# Side-chain changes in a minibinder against a Roadblock/LC7 domain protein

The starting design is a 90-residue helical minibinder directed at a bacterial Roadblock/LC7 domain-containing protein.

Target sequence: MAVVTKVEQMNGVLRNLSHSSADIIGSAILTSDGFVVASMLPAELNEEMISAMAATLLGAGEQIANEVVKSSLEQAFVKAKEGYVFVNAITEHEVLLILTTSRVKLGLIFMEARKRSEELLKVL

Starting design: MSRRERRRIRRYYRRVLRRLLARLARLTAKANQATPGDKRFFHLLLGNMIRVVRRVLREPDVEIFAERAESLDRQVDAVAEYLQEKIDAA

Backbone model:
């Protein structure tokens, strides 16, 4: 009889996300303060730096959303020459981070982020 | 976990977090040695990390408190190393 932990369930969702496109480099579930809940980031990437930087982006984004639009941040992303970083709200306190190549189809990633966030809500 | 153990853990990690605040203040000053663009970046990053440390200091659940303190310690180590690399490359 196998017991599936919360972490194992979250890792399964991240694995399914990775399998949806070859252009997904990695993904992670973070708290909004940058604490790692689950991670499928490539080993060569500095997970500690990425999580701290993501928290900083989220902090600034939330401030802008609250001050200018008077609402909560749902999504932020950075488009760079060689890829994207997506940060998508799952709950009030958890976010889904997705790293992609520049070739990724945006419609696919927005759909996948929504789908996986809904799955993660059932686990979180 | 006993009440006594919880108090021991709380005391230990409160000290860790206070030392991290002092270290983050020093890193903020050290970032002045970086290029203007890097300086702006590190001041934003370090400022947010200070906010997070202060929030964790208020965490009532001792197990979450300890876990978060350990994570912050690793994050500060990573940021310190990255800042030094940027200063050396300038």
């Amino acid at each position: 009889m196998a017991v599936v932990t919360k972490v194992e369930q979250m890792n399964g969702v991240l694995r399914n996300l990775s399998h949806s496109s070859a252009d997904i480099i990695g993904s992670a579930i973070l708290t909004s303060d940058g604490f790692v809940v689950a991670s499928m980031l490539p080993a060569e990437l500095n997970e500690e730096m990425i999580s701290a930087m993501a928290a900083t982006l989220l902090g600034a984004g939330e401030q802008i959303a609250n001050e200018v639009v008077k609402s909560s941040l749902e999504q932020a992303f950075v488009k760079a020459k060689e890829g994207y970083v997506f940060v998508n709200a799952i709950t009030e306190h958890e976010v889904l981070l997705i790293l992609t190549t520049s070739r990724v189809k945006l419609g696919l990633i927005f759909m996948e982020a929504r789908k996986r966030s809904e799955e993660l809500l059932k686990v979180l | 976990m006993s009440r006594r153990e919880r108090r021991r853990i709380r005391r230990y990690y409160r000290r860790v977090l206070r030392r991290l605040l002092a270290r983050l203040a020093r890193l903020t000053a050290k970032a002045n040695q970086a290029t203007p663009g890097d300086k702006r970046f590190f001041h934003l990053l370090l400022g947010n990390m200070i906010r997070v440390v202060r929030r964790v200091l208020r965490e009532p659940d001792v197990e979450i408190f300890a876990e978060r303190a350990e994570s912050l310690d690793r994050q500060v180590d990573a940021v310190a190393e990255y800042l030094q690399e940027k200063i050396d490359a300038a």

Binder helices 2 and 3 form the interface. They cover a target loop carrying Asp33, Gly34 and Phe35, and a helical stretch running from target Glu48 to Thr56. Below, residues belong to the binder unless marked as the target's.

All structures and binding effects described here are computed, and none has been measured. Each round modifies the current lead, initially the starting design, and is compared with it.

## The Phe35 loop and the neighbouring target helix

Round 1 combines Arg68→Leu and Gln75→His. Arg68 lies against target Phe35, while Gln75 contacts target Glu48 and hydrogen-bonds to target Ser51 and the Gly34 backbone. The pair is predicted to destabilize the complex severely, and no reliable binding arrangement emerges. A rigid histidine may be unable to reproduce glutamine's hydrogen bonds, although Leu68 could also contribute.

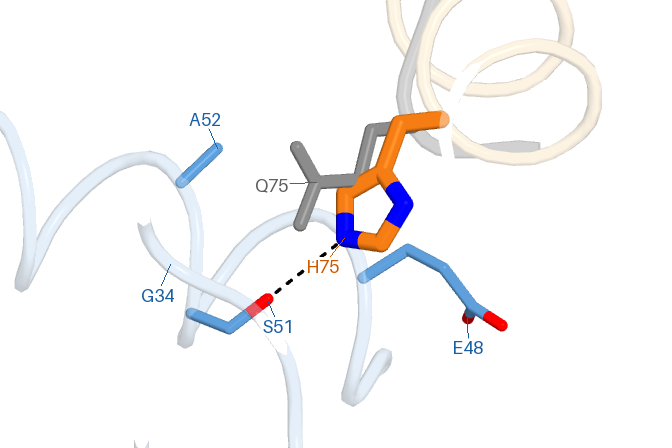
Gln75→His near target Gly34, Glu48, Ser51 and Ala52, with the old side chain gray, the new one orange and target residues blue, as in all close-ups. The close-ups each come from a single predicted structure, whose polar contacts are dashed; the discussion ignores those that don't recur across predictions.

Round 2 makes Leu44→Ile, Arg68→Lys and Ser71→Ala. Leu44 grazes target Thr56, and the other two rest on target Phe35. The variant is a much poorer predicted binder, with an uncertain placement. Each change looks conservative, but losing the serine hydroxyl and arginine's flat end together may disturb the surface around the ring.

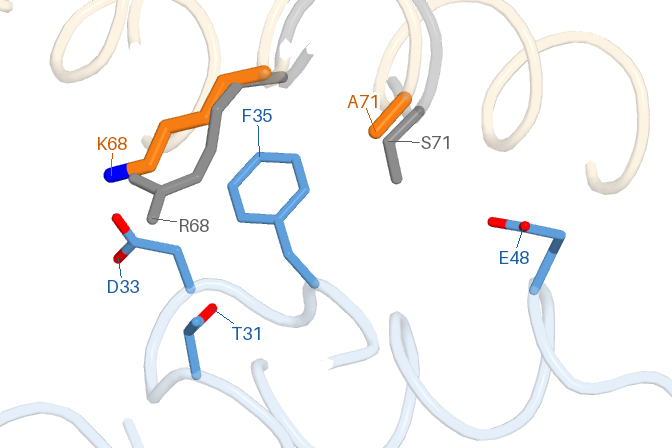
Arg68→Lys and Ser71→Ala with target Thr31, Asp33, Phe35 and Glu48.

Round 3 changes helix 2 with Leu45→Gln, Asn48→Asp and Val52→Gln. Leu45 covers target Ala52 and Met53, Asn48 meets target Thr56, and Val52 sits against target Asp33 and Phe35. The predicted effect is strongly negative, leaving no dependable model of the complex. Polar groups are costly to bury, which probably counts against replacing both hydrophobic residues.

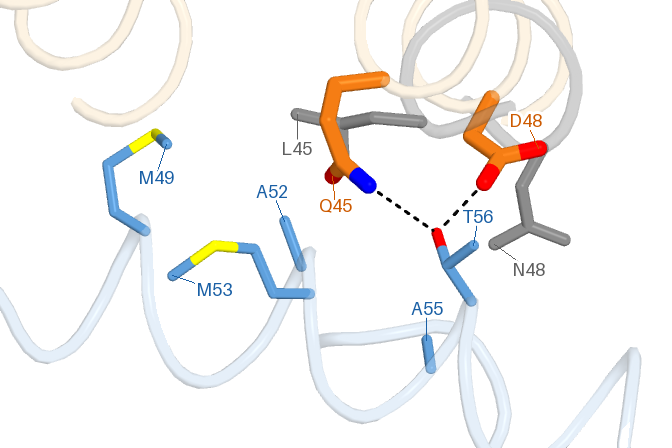
Leu45→Gln and Asn48→Asp with target Met49, Ala52, Met53, Ala55 and Thr56.

Round 4 introduces Asn48→Ser, Val52→Tyr and Tyr82→Trp, at positions touching target Thr56, Asp33 and Phe35, and Met49, respectively. It comes out far behind in the prediction, and its docking is unresolved. Tyrosine may be too large for valine's space, though the other changes could share the blame.

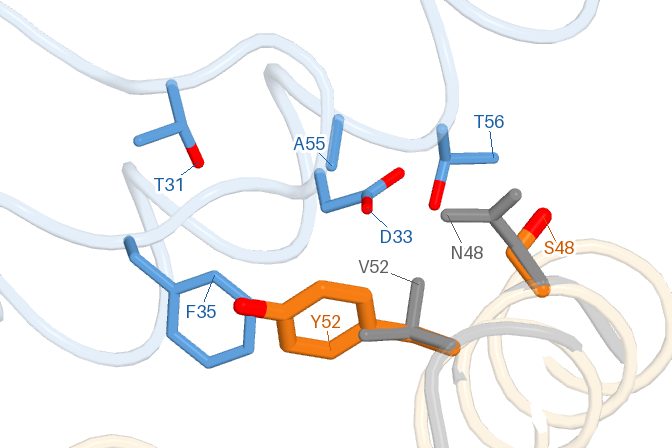
Val52→Tyr and Asn48→Ser, overlaid on the current lead's pose, with target Thr31, Asp33, Phe35, Ala55 and Thr56.

In round 5, Leu44→Met, Leu45→Ile and Leu72→Met replace leucines that respectively skim target Thr56, cover target Ala52 and Met53, and contact target Phe35. Predicted binding is essentially unchanged, so the starting design remains the current lead. Ile45 keeps target Met53 and trades Ala52 for Thr56, both methionines retain the old contacts, and Gln75 loses its bond to target Ser51. Hydrophobic residues of similar size appear acceptable in this combination.

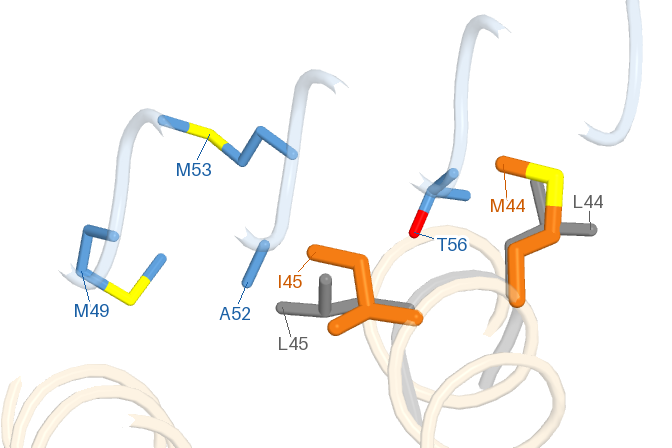
Leu45→Ile and Leu44→Met with target Met49, Ala52, Met53 and Thr56.

Round 6 brings together Val53→Ala, Arg68→Asn and Tyr82→Asn. Val53 has no persistent target contact, Arg68 leans on target Phe35, and Tyr82 on target Met49. The set is predicted to stabilize the complex and becomes the current lead. Both asparagines keep their predecessors' partners, and Gln75 now also reaches target Ala52. Smaller side chains may let the helices settle more closely, but no single change can be credited.

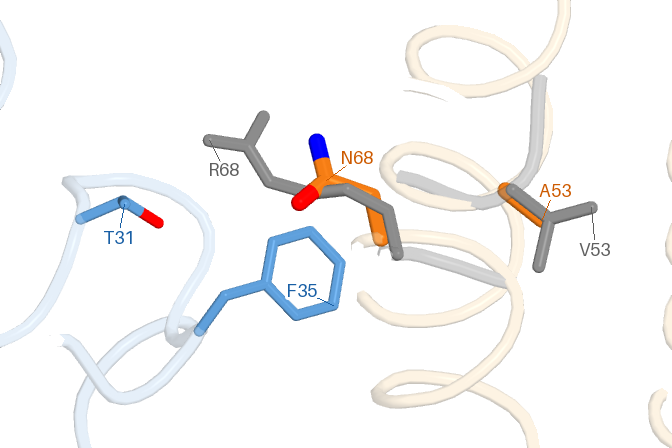
Arg68→Asn and Val53→Ala with target Thr31 and Phe35.

## Helix 1 and the contacts of helices 2 and 3

Round 7 makes Tyr12→Lys and Arg14→Gly in helix 1, where neither residue has a lasting contact with the target. The variant is superior by the score, and both changes are carried forward. The new residues also stay clear of the target, so the contacts do not explain the gain.

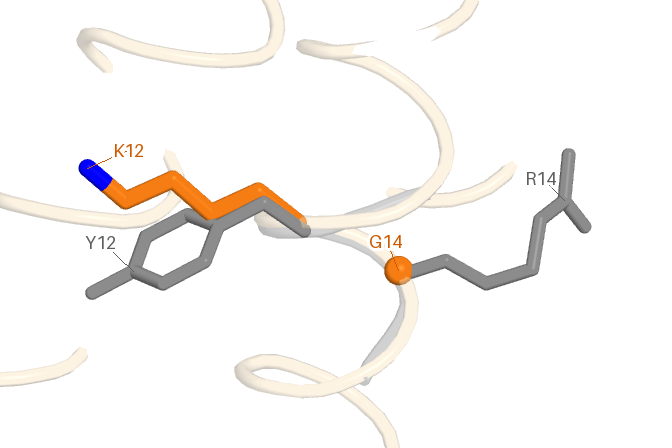
Tyr12→Lys and Arg14→Gly, with no target residue close enough to draw.

Round 8 applies Phe41→Tyr, Val52→Ala and Gln75→Arg. Phe41 rests on target Met53 and Val52 on target Asp33 and Phe35, while Gln75 links target Gly34 and Ser51 and touches Glu48 and Ala52. The prediction puts this variant far behind, without a trustworthy binding mode. Alanine could leave a gap over the loop, and arginine may be too long for glutamine's niche.

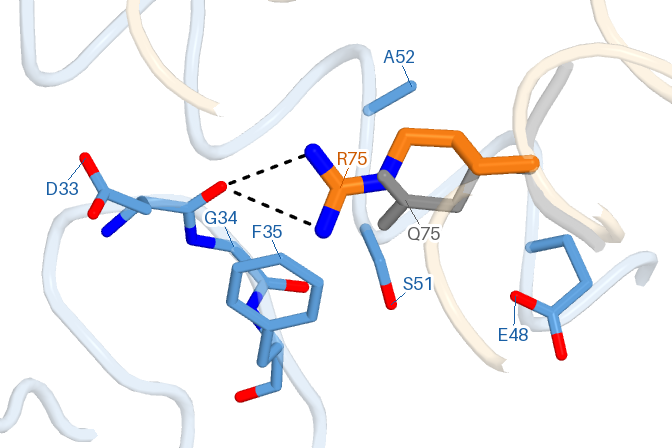
Gln75→Arg among target Asp33, Gly34, Phe35, Glu48, Ser51 and Ala52.

Round 9 pairs Arg3→Pro with Thr28→Leu, both at helix 1 positions lacking steady target contacts. The predicted effect is about neutral, and neither is kept. Neither new residue engages the target. Proline often disrupts helices, but is probably tolerated so near the start of one.

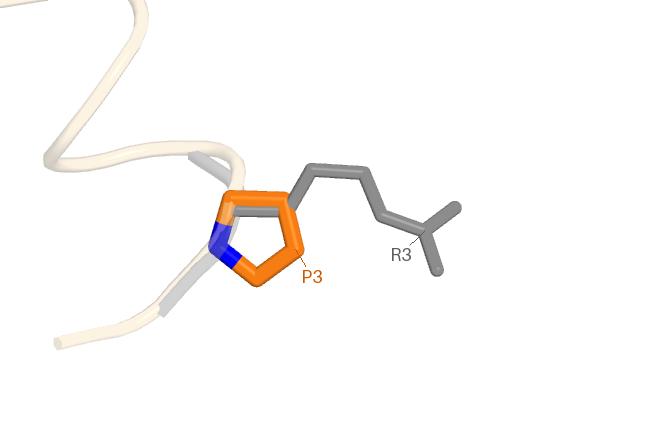
Arg3→Pro, with no target residue within drawing range.

Round 10 comprises Val52→Phe, Arg74→Ile and Ala78→Arg. Val52 contacts target Asp33 and Phe35, Arg74 only brushes target Glu48 in this lead, and Ala78 faces target Met49. The variant is greatly inferior by the score and cannot be placed with confidence. Phenylalanine preserves hydrophobicity, but both it and Arg78 add bulk where small residues already reach the target, so crowding is plausible.

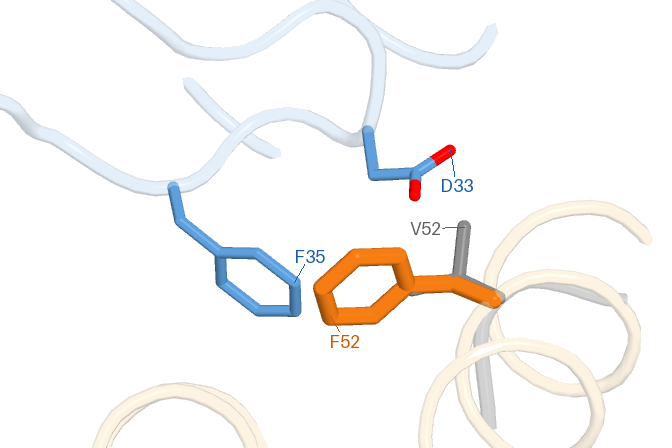
Val52→Phe, superimposed on the current lead's pose, with target Asp33 and Phe35.

Round 11 makes Asn48→Val beside target Thr56 and Val52→Asn beside target Asp33 and Phe35, swapping the two side chains. The swap is predicted to destabilize the complex greatly, and no clear pose results. Composition is unchanged, so placement evidently matters: asparagine approaches valine in size but offers the aromatic ring a polar amide.

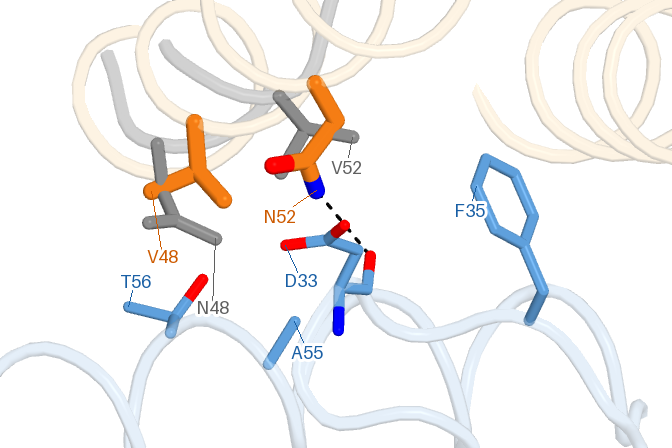
Val52→Asn and Asn48→Val with target Asp33, Phe35, Ala55 and Thr56.

## The target's Met49–Thr56 surface

Round 12 combines Leu44→Met, Leu45→Glu and Arg74→Gln. Leu45 lies on target Ala52 and Met53, while Leu44 and Arg74 make marginal contact with target Thr56 and Glu48, respectively. This is a far poorer predicted binder, with no well-defined complex. Met44 was tolerated in round 5, so suspicion falls mainly on placing a carboxylate against a nonpolar patch, although Gln74 may contribute.

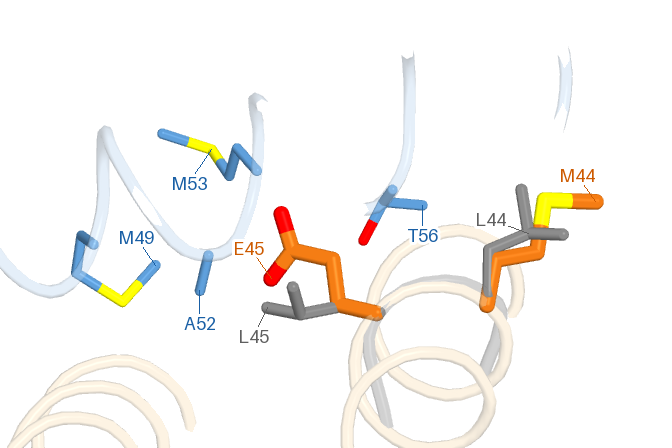
Leu45→Glu and Leu44→Met, laid onto the current lead's pose, with target Met49, Ala52, Met53 and Thr56.

Round 13 makes Leu45→Val over target Ala52 and Met53, Ser71→Asp at target Phe35, and Ala78→Leu at target Met49. The predicted effect is large and negative, and the binder's position is uncertain. Valine may fall short of a surface that leucine and isoleucine reach. Alternatively, Asp71 may be repelled by the acidic site, or Leu78 may crowd the methionine.

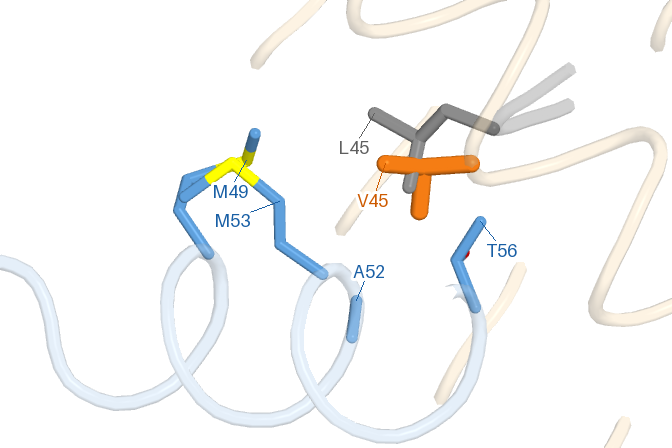
Leu45→Val with target Met49, Ala52, Met53 and Thr56.

## The Asp33 edge and the flanking helical contacts

Round 14 introduces Gly37→Lys, Arg51→Gly and Glu67→Arg. Only Arg51 has a steady target partner, forming a salt bridge with target Asp33. The variant comes out ahead in the prediction and becomes the current lead. None of the new residues holds a target contact, so that bridge is dispensable here, perhaps because Arg55 still pairs with the same aspartate. A more positive net charge might suit this acidic site, but the contacts do not account for the gain.

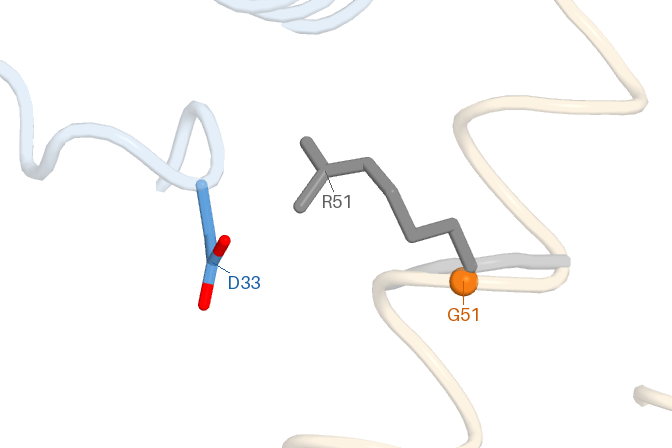
Arg51→Gly beside target Asp33.

Round 15 pairs Leu44→Ile, at the fringe of target Thr56, with Val52→Gly, over target Asp33 and Phe35. It is markedly inferior by the score. Ile44 keeps the faint contact, whereas Gly52 loses both partners, and Gln75 picks up target Phe35. Lost packing at position 52 is the likeliest cause, possibly compounded by glycine's tendency to loosen a helix.

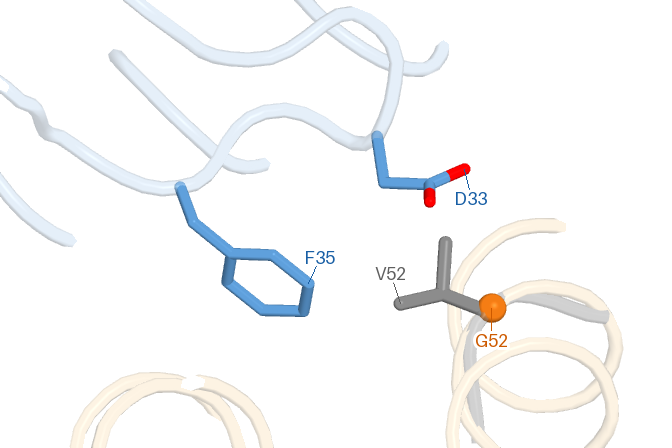
Val52→Gly with target Asp33 and Phe35.

Round 16 makes Leu45→His, Arg55→Tyr and Asn68→Tyr. Leu45 covers target Ala52 and Met53, Arg55 forms the salt bridge to target Asp33, and Asn68 adjoins target Phe35. These changes are predicted to destabilize the complex substantially. His45 keeps leucine's partners and hydrogen-bonds to target Thr56, and Tyr68 stays on the ring, but Tyr55 scarcely reaches the aspartate.

Elsewhere, Leu44 closes on target Thr56 and Ser71 bonds to target Glu48, while Gln75 loses target Ser51 and both Ala78 and Val79 leave target Met49. The new hydrogen bonds apparently cannot offset the missing salt bridge and helix 3 contacts.

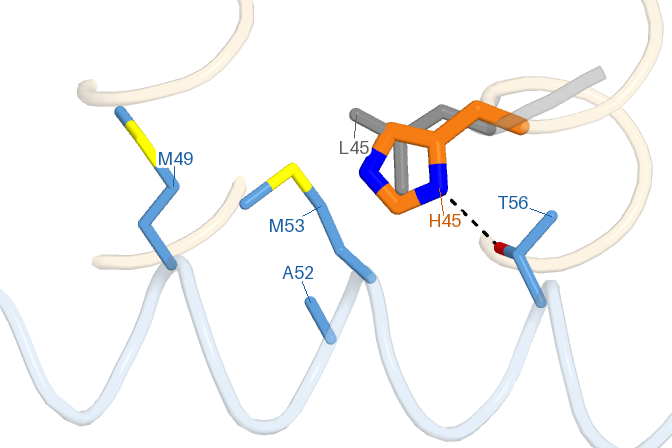
Leu45→His with target Met49, Ala52, Met53 and Thr56.

Round 17 applies Leu44→Tyr, Asn48→Gln and Leu72→Ile. Target Thr56 is touched lightly by Leu44 and more fully by Asn48, while Leu72 meets target Phe35. The variant falls far behind in the prediction. Yet Tyr44 now rests on target Thr56, Gln48 adds packing and a backbone hydrogen bond at target Ala55, and Ile72 retains the ring. These contacts do not explain the loss, and show that a richer interface need not be predicted to bind better.

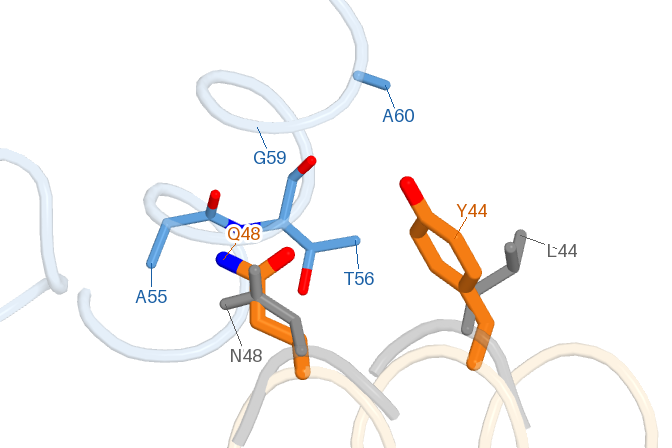
Asn48→Gln and Leu44→Tyr with target Ala55, Thr56, Gly59 and Ala60.

Round 18 changes helix 3 with Arg74→Glu, Gln75→Tyr and Ala78→Ser. In this lead Arg74 forms a salt bridge with target Glu48, Gln75 hydrogen-bonds to target Gly34 and Ser51, and Ala78 touches target Met49. The predicted effect is heavily negative, with no credible docked structure. Glu74 would set like charges together, and tyrosine probably cannot fit glutamine's bonding geometry.

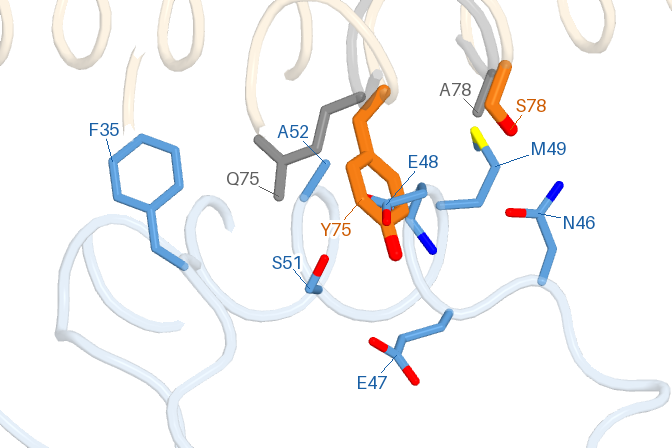
Gln75→Tyr and Ala78→Ser, overlaid on the current lead's pose, with target Phe35, Asn46, Glu47, Glu48, Met49, Ser51 and Ala52.

## The resulting interface

The best design comes from round 14 and is a far better predicted binder than the start, with a confidently modelled interface. It carries Tyr12→Lys, Arg14→Gly, Gly37→Lys, Arg51→Gly, Val53→Ala, Glu67→Arg, Arg68→Asn and Tyr82→Asn.

Final design: MSRRERRRIRRKYGRVLRRLLARLARLTAKANQATPKDKRFFHLLLGNMIGVARRVLREPDVEIFARNAESLDRQVDAVAENLQEKIDAA

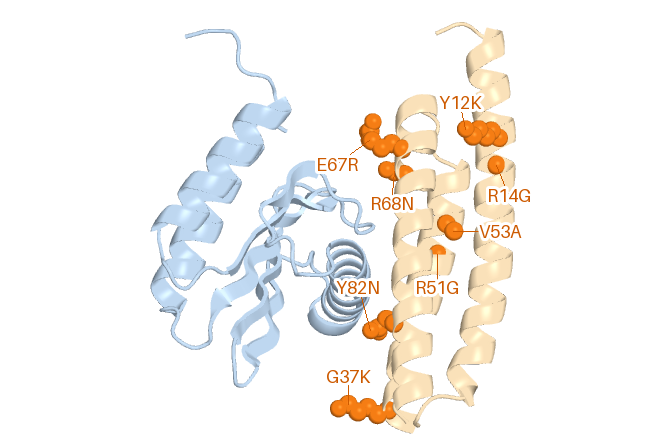
The whole final complex, with the target pale blue, the binder pale orange and side chains that differ from the start as orange spheres.

Because changes were always made in groups, preferences at single positions are inferences. The predictions favor a close-fitting hydrophobic centre. Val52, Val56 and Leu72 surround target Phe35 alongside the small polar Asn68 and Ser71. Phe41 and Leu45 cover target Met53, and Ala78, Val79 and Asn82 meet target Met49. Position 52 appears especially demanding, since every variant with a larger, smaller or polar residue there fares much worse. Position 45 seems to need leucine or isoleucine, and methionine is tolerated at 72.

Around this centre, the predictions favor Gln75 for hydrogen bonds to target Gly34 and Ser51, Asn48 against target Thr56, and positive charges at 55 and 74 opposite target Asp33 and Glu48. They disfavor polar replacements in the hydrophobic centre, added bulk at 52, 75 or 78, and acidic residues facing the target's carboxylates.